Interviewer: The target is a DUF3343 domain-containing protein from Tissierellia, or possibly one domain of it, and the binder is a 69-residue minibinder.

The target sequence is: MREEKYYIVILESKNHAVQLIYILENLGYKRFRLISAPCQIRAGCDFGIEFKNLSDLKIIKNETNRLNTKIKGIYSIERKNKKKIIRKLNHLI

The starting binder is: SYRDFFDASFIRHFKRLIRREARRQGRRLSDAEAERIASRFLERIVRRAGRRAIREMLENYGLRVEDDN

Folding the sequences together gives this model.
């Protein structure tokens, strides 16, 4: 089984997440995915943007600003020993 | 239908966004073209949402819950 690490950004609303993923795909980025956010993170499940390289957070921040919305949370997901560990990275907002 | 998940106000706003993003790339879209793009995209979103929340998948594999502070 492969060790895996990826990141999720949560926006103010699911509607903003849908808008953001459309923008990113329209710009030609194929490495961002829209996913349902883990409900342990927030009540009332939201959508999040999944990506693999933390350096791509700059792209997400730039396009989030263009939408006049805000990042509400940044999380890392790490798969280790058949377990996934979720860590909050909100200092990177 | 995706219209059960996205109201008319959001869909109108989303179509405006589609036309704006096309203009960034030097393209002009008719209303019909923006409608077609919006409907195909939103239908894809709804299809993927119906496969299960990623949350359920994470919990089913015994994932460690993150501290909220």
């Amino acid at each position: 089984m492969r060790e895996e690490k990826y990141y999720i950004v949560i926006l103010e609303s699911k509607n903003h997440a849908v808008q953001l993923i459309y923008i990113l795909e329209n710009l030609g980025y194929k490495r961002f995915r829209l996913i349902s956010a883990p409900c342990q993170i927030r009540a009332g499940c939201d959508f999040g943007i999944e990506f693999k390289n933390l350096s791509d957070l700059k792209i997400i921040k730039n396009e989030t600003n263009r939408l006049n919305t805000k990042i509400k949370g940044i999380y890392s997901i790490e798969r280790k020993n058949k377990k996934k560990i979720i860590r909050k990275l909100n200092h990177l907002i | 239908s995706y219209r059960d998940f996205f109201d008319a106000s959001f869909i109108r706003h989303f179509k405006r966004l589609i036309r704006r993003e096309a203009r960034r790339q030097g393209r002009r879209l008719s209303d019909a073209e923006a409608e077609r793009i919006a409907s195909r995209f939103l239908e894809r979103i709804v299809r993927r949402a119906g496969r299960r929340a990623i949350r359920e998948m994470l919990e089913n594999y015994g994932l460690r819950v993150e501290d909220d502070n």

What does the site look like?

Designer: The binder's two helices lie against a helical face, including target V18, Y22 and E25, and a neighboring strand carrying target L34 and I35. All structures and changes in binding here are computed predictions, with no measurement to confirm them. Each candidate is compared with its parent, the best design so far, and residues are the binder's unless I assign them to the target.

Interviewer: What happens with F10→Y + I45→T?

Designer: That candidate is expected to be a weaker binder. Y10 gains a hydrogen bond to the backbone of target N15 but loses phenylalanine's contact with target V18. T45 keeps target L34 and reaches V18 as the binder shifts. Putting hydroxyls among nonpolar side chains may cost more than the new bond returns.

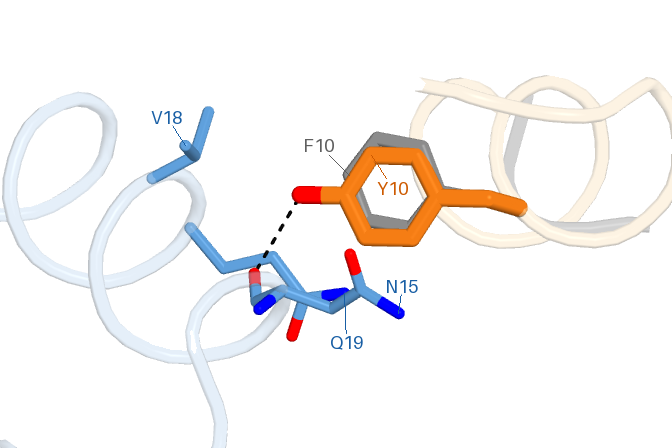
F10→Y beside target N15, V18 and Q19, with the old side chain gray, the new one orange and target residues blue. The close-ups each come from a single predicted structure, whose polar contacts are dashed; only those that persist from model to model count as bonds in the text.

Interviewer: And R44→V + L63→I?

Designer: It is predicted to be very harmful, and the binder cannot be placed reliably. Valine cannot replace R44's salt bridge to target E25. That seems the likelier cause, since L63 has no stable contact in the parent.

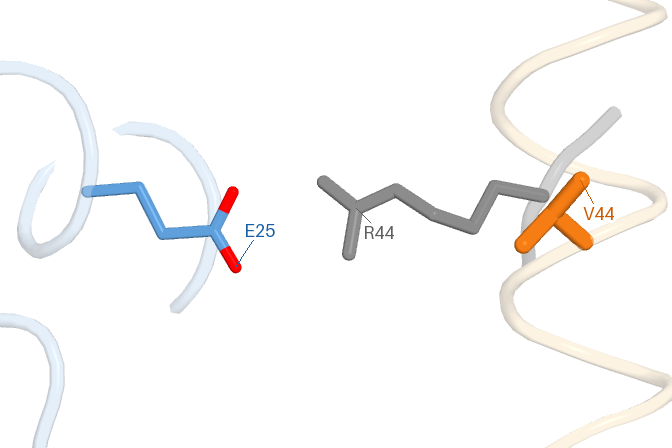
R44→V with target E25.

Interviewer: What about A49→L + N60→D?

Designer: This candidate is predicted to bind more tightly and becomes the parent. Neither original residue, both in the second helix, holds a steady contact. With the binder repositioned, L49 rests against target L34, I35 and F47, while D60 forms a salt bridge with target R79. Added hydrophobic burial and charge pairing may both contribute.

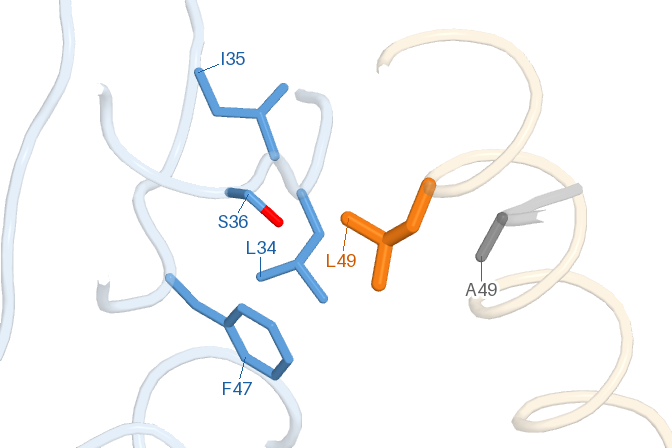
A49→L with target L34, I35, S36 and F47, the old binder laid onto the new pose.

Interviewer: How does A34→V + E56→D compare with that parent?

Designer: It is computed to be unfavorable. Position 34 stays off the target, while the shorter acid at 56 trades glancing contacts with target Y6, R79 and K84 for one with S36. The binder shifts and even gains contacts elsewhere, so the interface offers no clear explanation.

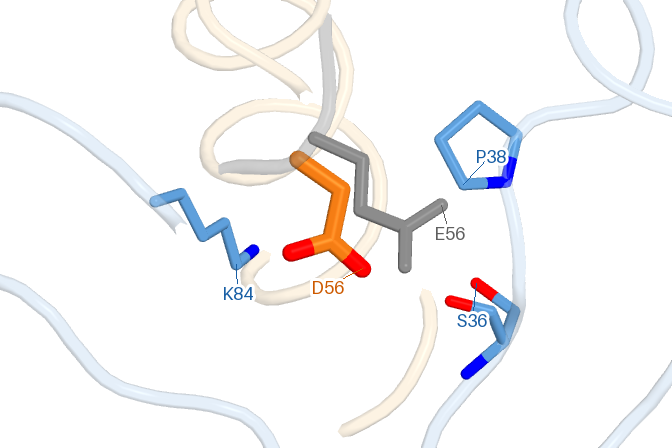
E56→D with target S36, P38 and K84, the old binder laid onto the new pose.

Interviewer: What does R52→L + E59→N do?

Designer: It is predicted to be harmless but no improvement, so the parent stays. Leucine keeps arginine's packing against target I35, without its hydrogen bond to target Y6 or salt bridge to target E50. N59 loses a bridge to target R79 but also escapes a like charge, target E4. That relief and new first-helix contacts may offset the losses.

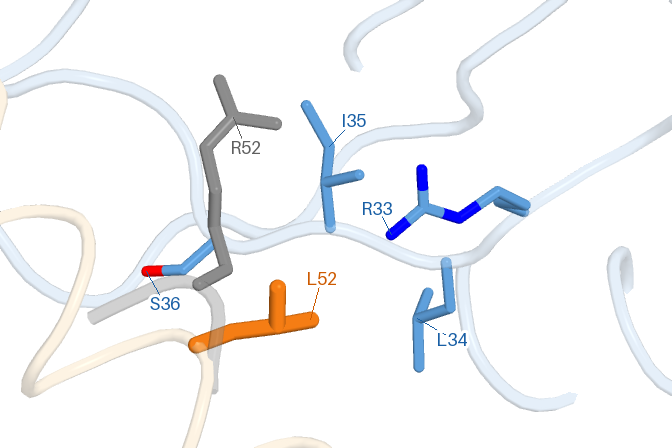
R52→L with target R33, L34, I35 and S36, the old binder laid onto the new pose.

Interviewer: And L17→Y + R48→H?

Designer: Binding is expected to be about the same, and neither mutation is kept. Y17 retains target Q19 and extends to target Y22 and L67. H48 gives up both attraction to target E25 and repulsion from target R33, and hydrogen bonds to the backbone of target L34. The trades appear to cancel.

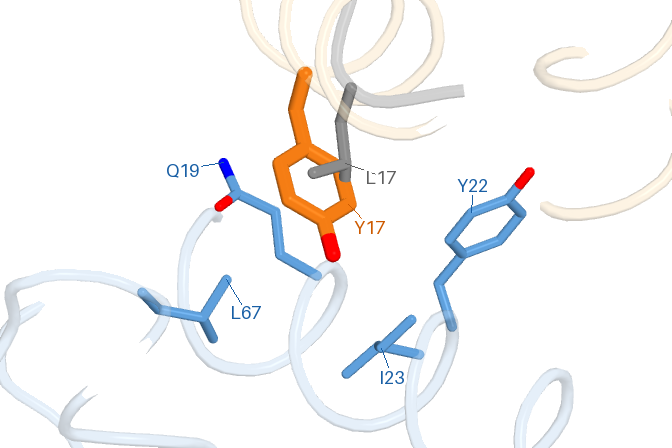
L17→Y with target Q19, Y22, I23 and L67.

Interviewer: How about E21→A + R52→G?

Designer: That pair is predicted to bind much more weakly. Position 21 only grazes the target either way, but G52 loses all of arginine's contacts, with target Y6, I35 and E50. Unlike leucine, glycine leaves nothing against I35, and it may also loosen the helix.

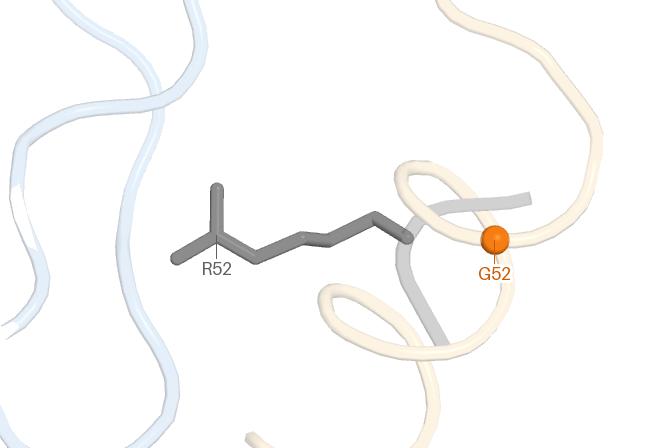
R52→G, the old binder laid onto the new pose, with no target residue close enough to draw.

Interviewer: What comes of R44→H + E56→D?

Designer: It is computed to be strongly unfavorable. D56 turns a marginal contact with target K84 into a salt bridge, but H44 loses the bridge to target E25. Histidine is shorter than arginine and mostly neutral, which may be the problem, although D56 also appears in an earlier setback.

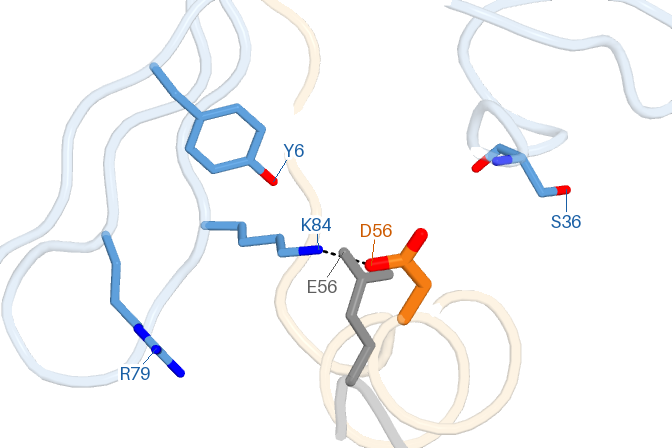
E56→D with target Y6, S36, R79 and K84.

Interviewer: And R48→I + E56→F?

Designer: This one is expected to be a weaker binder. I48 loses the bridge to target E25 and only brushes target L34, while F56 keeps none of glutamate's light contacts. The binder shifts and R52 lets go of its partners, so part of the cost may be indirect.

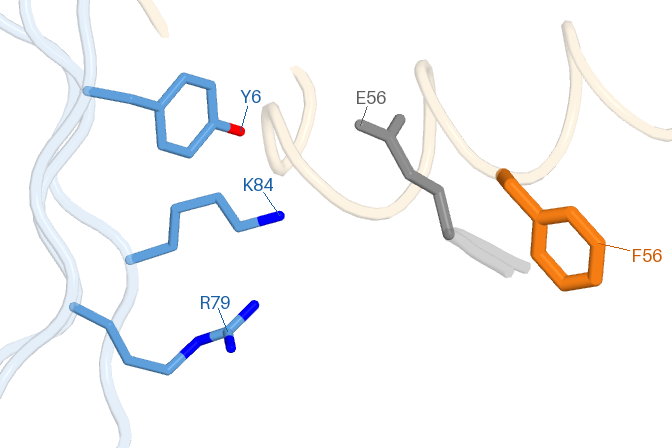
E56→F with target Y6, R79 and K84.

Interviewer: What is the prediction for I18→Y + G62→F?

Designer: It is predicted to be very harmful, with no dependable arrangement of the complex. In the parent, I18 sits against target Y22, and loop residue G62 has no lasting contact. Tyrosine might crowd the interface, or the loop might need glycine's flexibility.

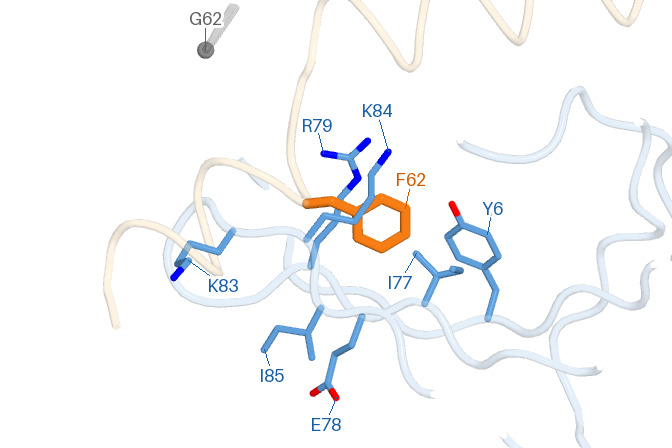
G62→F near target Y6, I77, R79 and I85, the variant laid onto the parent's pose.

Interviewer: How does F10→L + I45→F fare?

Designer: It is expected to be a far weaker binder, and its position on the target is uncertain. The parent's F10 touches target N15 and V18, and I45 touches target L34. A ring at 45 could be too bulky against the strand, but this pair alone cannot assign the blame.

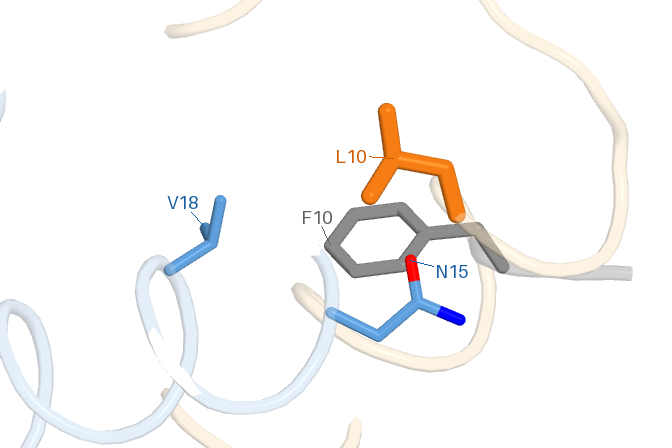
F10→L with target N15 and V18, the variant laid onto the parent's pose.

Interviewer: And F10→L + D67→P?

Designer: That is predicted to be helpful, and both mutations pass into the new parent. L10 keeps target N15 and V18 and adds target K14. In the tail, P67 drops aspartate's faint contact with target R2. Elsewhere, F5 picks up target F47 as L49 leaves it. Since leucine is acceptable here, I45→F looks responsible for the previous result, though either mutation could supply this gain.

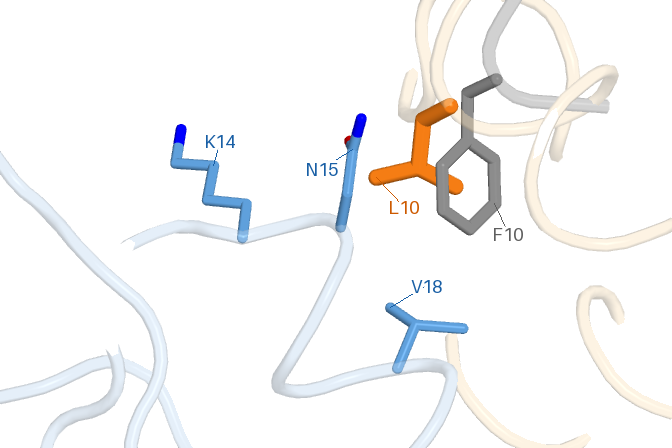
F10→L with target K14, N15 and V18.

Interviewer: From that parent, what does Q25→R + R55→Y give?

Designer: It is computed to be highly unfavorable. Position 25 stays unengaged, while Y55 meets target A37 and hydrogen bonds to target D46, where arginine has no steady partner. But the binder shifts, separating F5 from target F47 and I37 from target Y22. The new contacts may come at the expense of better ones.

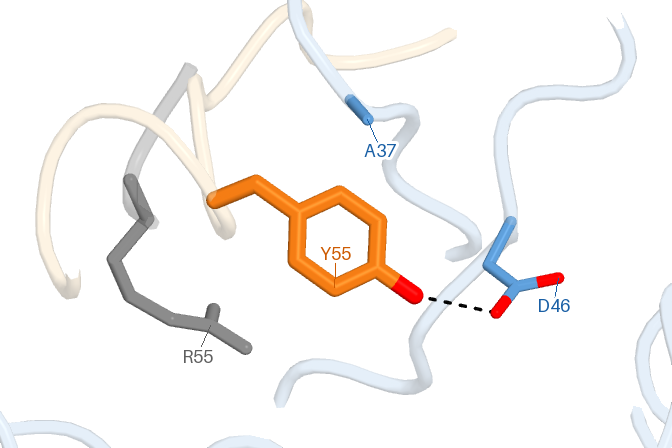
R55→Y with target A37 and D46, the old binder laid onto the new pose.

Interviewer: What about L10→F + F41→H?

Designer: This candidate is predicted to bind far more weakly. F10 exchanges target K14 for Q19. Where F41 spans target I21, Y22 and E25, the smaller, more polar histidine keeps only Y22. Earlier parents carry F10, so I suspect position 41 accounts for much of the drop.

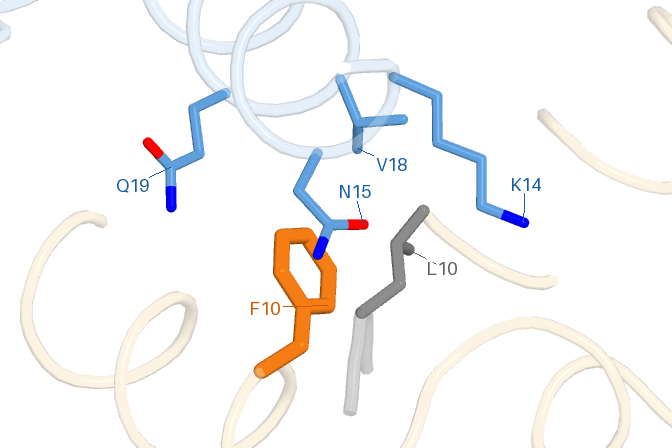
L10→F with target K14, N15, V18 and Q19.

Interviewer: And L10→F + F41→K?

Designer: It too is predicted to be very harmful. F10 again loses target K14. K41 touches target Y22 and forms a salt bridge with target E25, but leaves target I21. A charge pair seems a poor substitute for the ring's broad nonpolar surface, though neither replacement at 41 is isolated.

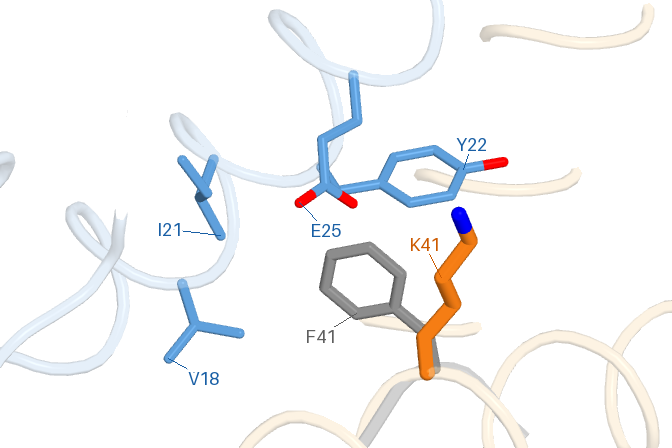
F41→K with target V18, I21, Y22 and E25.

Interviewer: What happens with F14→V + F41→K?

Designer: It is expected to be a much weaker binder, with no trustworthy placement. The parent's F14 covers target V18 and Y22, and F41 also leans on Y22. Removing both rings probably dismantles the hydrophobic cluster around that tyrosine.

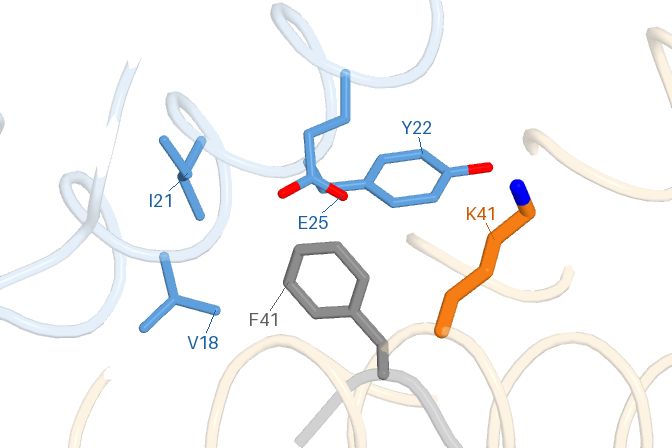
F41→K beside target V18, I21, Y22 and E25.

Interviewer: How about I45→V + R52→I?

Designer: That is computed to be strongly unfavorable, and the complex is too uncertain to read new contacts. Valine shortens the side chain facing target L34, and isoleucine cannot make arginine's polar bonds to target Y6 and E50. Leucine at 52 is tolerated in an earlier pair, so lost packing at 45 or isoleucine's branching near the helix backbone may matter more.

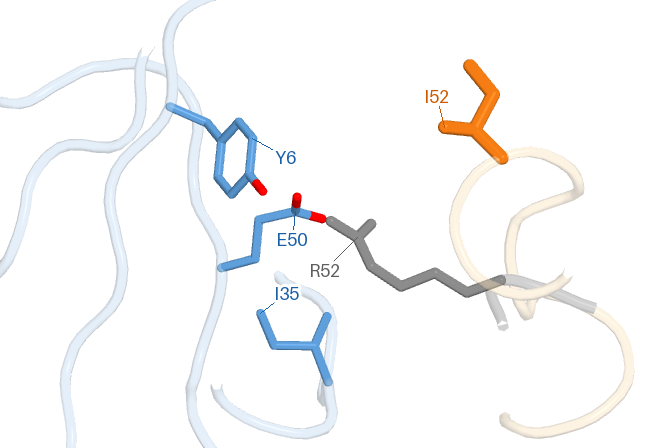
R52→I with target Y6, I35 and E50, the variant laid onto the parent's pose.

Interviewer: And F14→V + L17→Y?

Designer: It is predicted to bind much more weakly. V14 loses target Y22 and scarcely reaches target V18, although Y17 adds Y22 to leucine's contacts with target Q19 and I23. Because Y17 appears earlier in a neutral pair, the missing ring at 14 is the likelier cause.

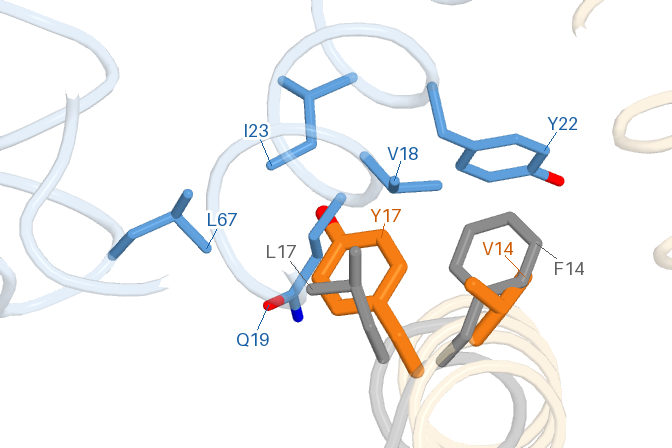
L17→Y + F14→V with target V18, Q19, Y22, I23 and L67.

Interviewer: What does L10→Y + E59→W do?

Designer: It is predicted to be very harmful. Y10 hydrogen bonds to the backbone of target N15 but loses target K14, and nearby F14 leaves target V18. W59 lies against target R79, which glutamate only skims. Both candidates with Y10 fall behind, suggesting a poor fit, though each carries a second mutation.

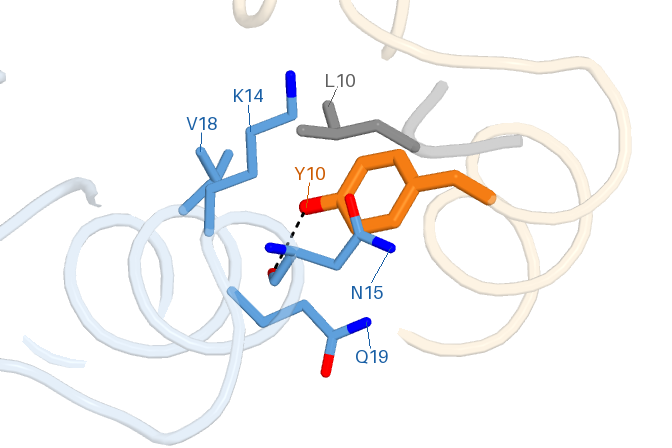
L10→Y with target K14, N15, V18 and Q19.

Interviewer: Which design comes out best overall?

Designer: The one carrying F10→L + A49→L + N60→D + D67→P. It is expected to be a much stronger binder than the start, and its interface is predicted with confidence.

Its sequence is: SYRDFFDASLIRHFKRLIRREARRQGRRLSDAEAERIASRFLERIVRRLGRRAIREMLEDYGLRVEPDN

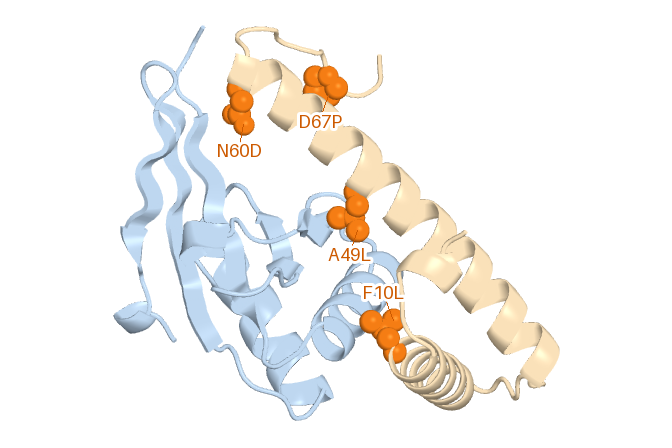
The whole final complex, with the target pale blue, the binder pale orange and side chains that differ from the start as orange spheres.

Interviewer: So what does this target want from a binder?

Designer: The mutations come in pairs, so preferences at single positions are inferences. On the helical face, the predictions favor a nonpolar cluster around target V18, I21 and Y22: phenylalanines at 14 and 41, supported by I18 and I37, with leucine at 10. Against target L34 and I35, they favor substantial aliphatic side chains, I45 and L49.

Around that core they favor complementary charges, especially R44 opposite target E25, along with D60 opposite target R79. Position 52 seems to need a helix-friendly side chain that reaches target I35, as arginine and leucine do. Positions 17 and 48 allow some variation.

The predictions argue against small or polar replacements for the central rings, resizing I45, removing the charge at 44, tyrosine at 10 and glycine at 52. An added hydrogen bond or salt bridge is not expected to pay for disturbed core packing.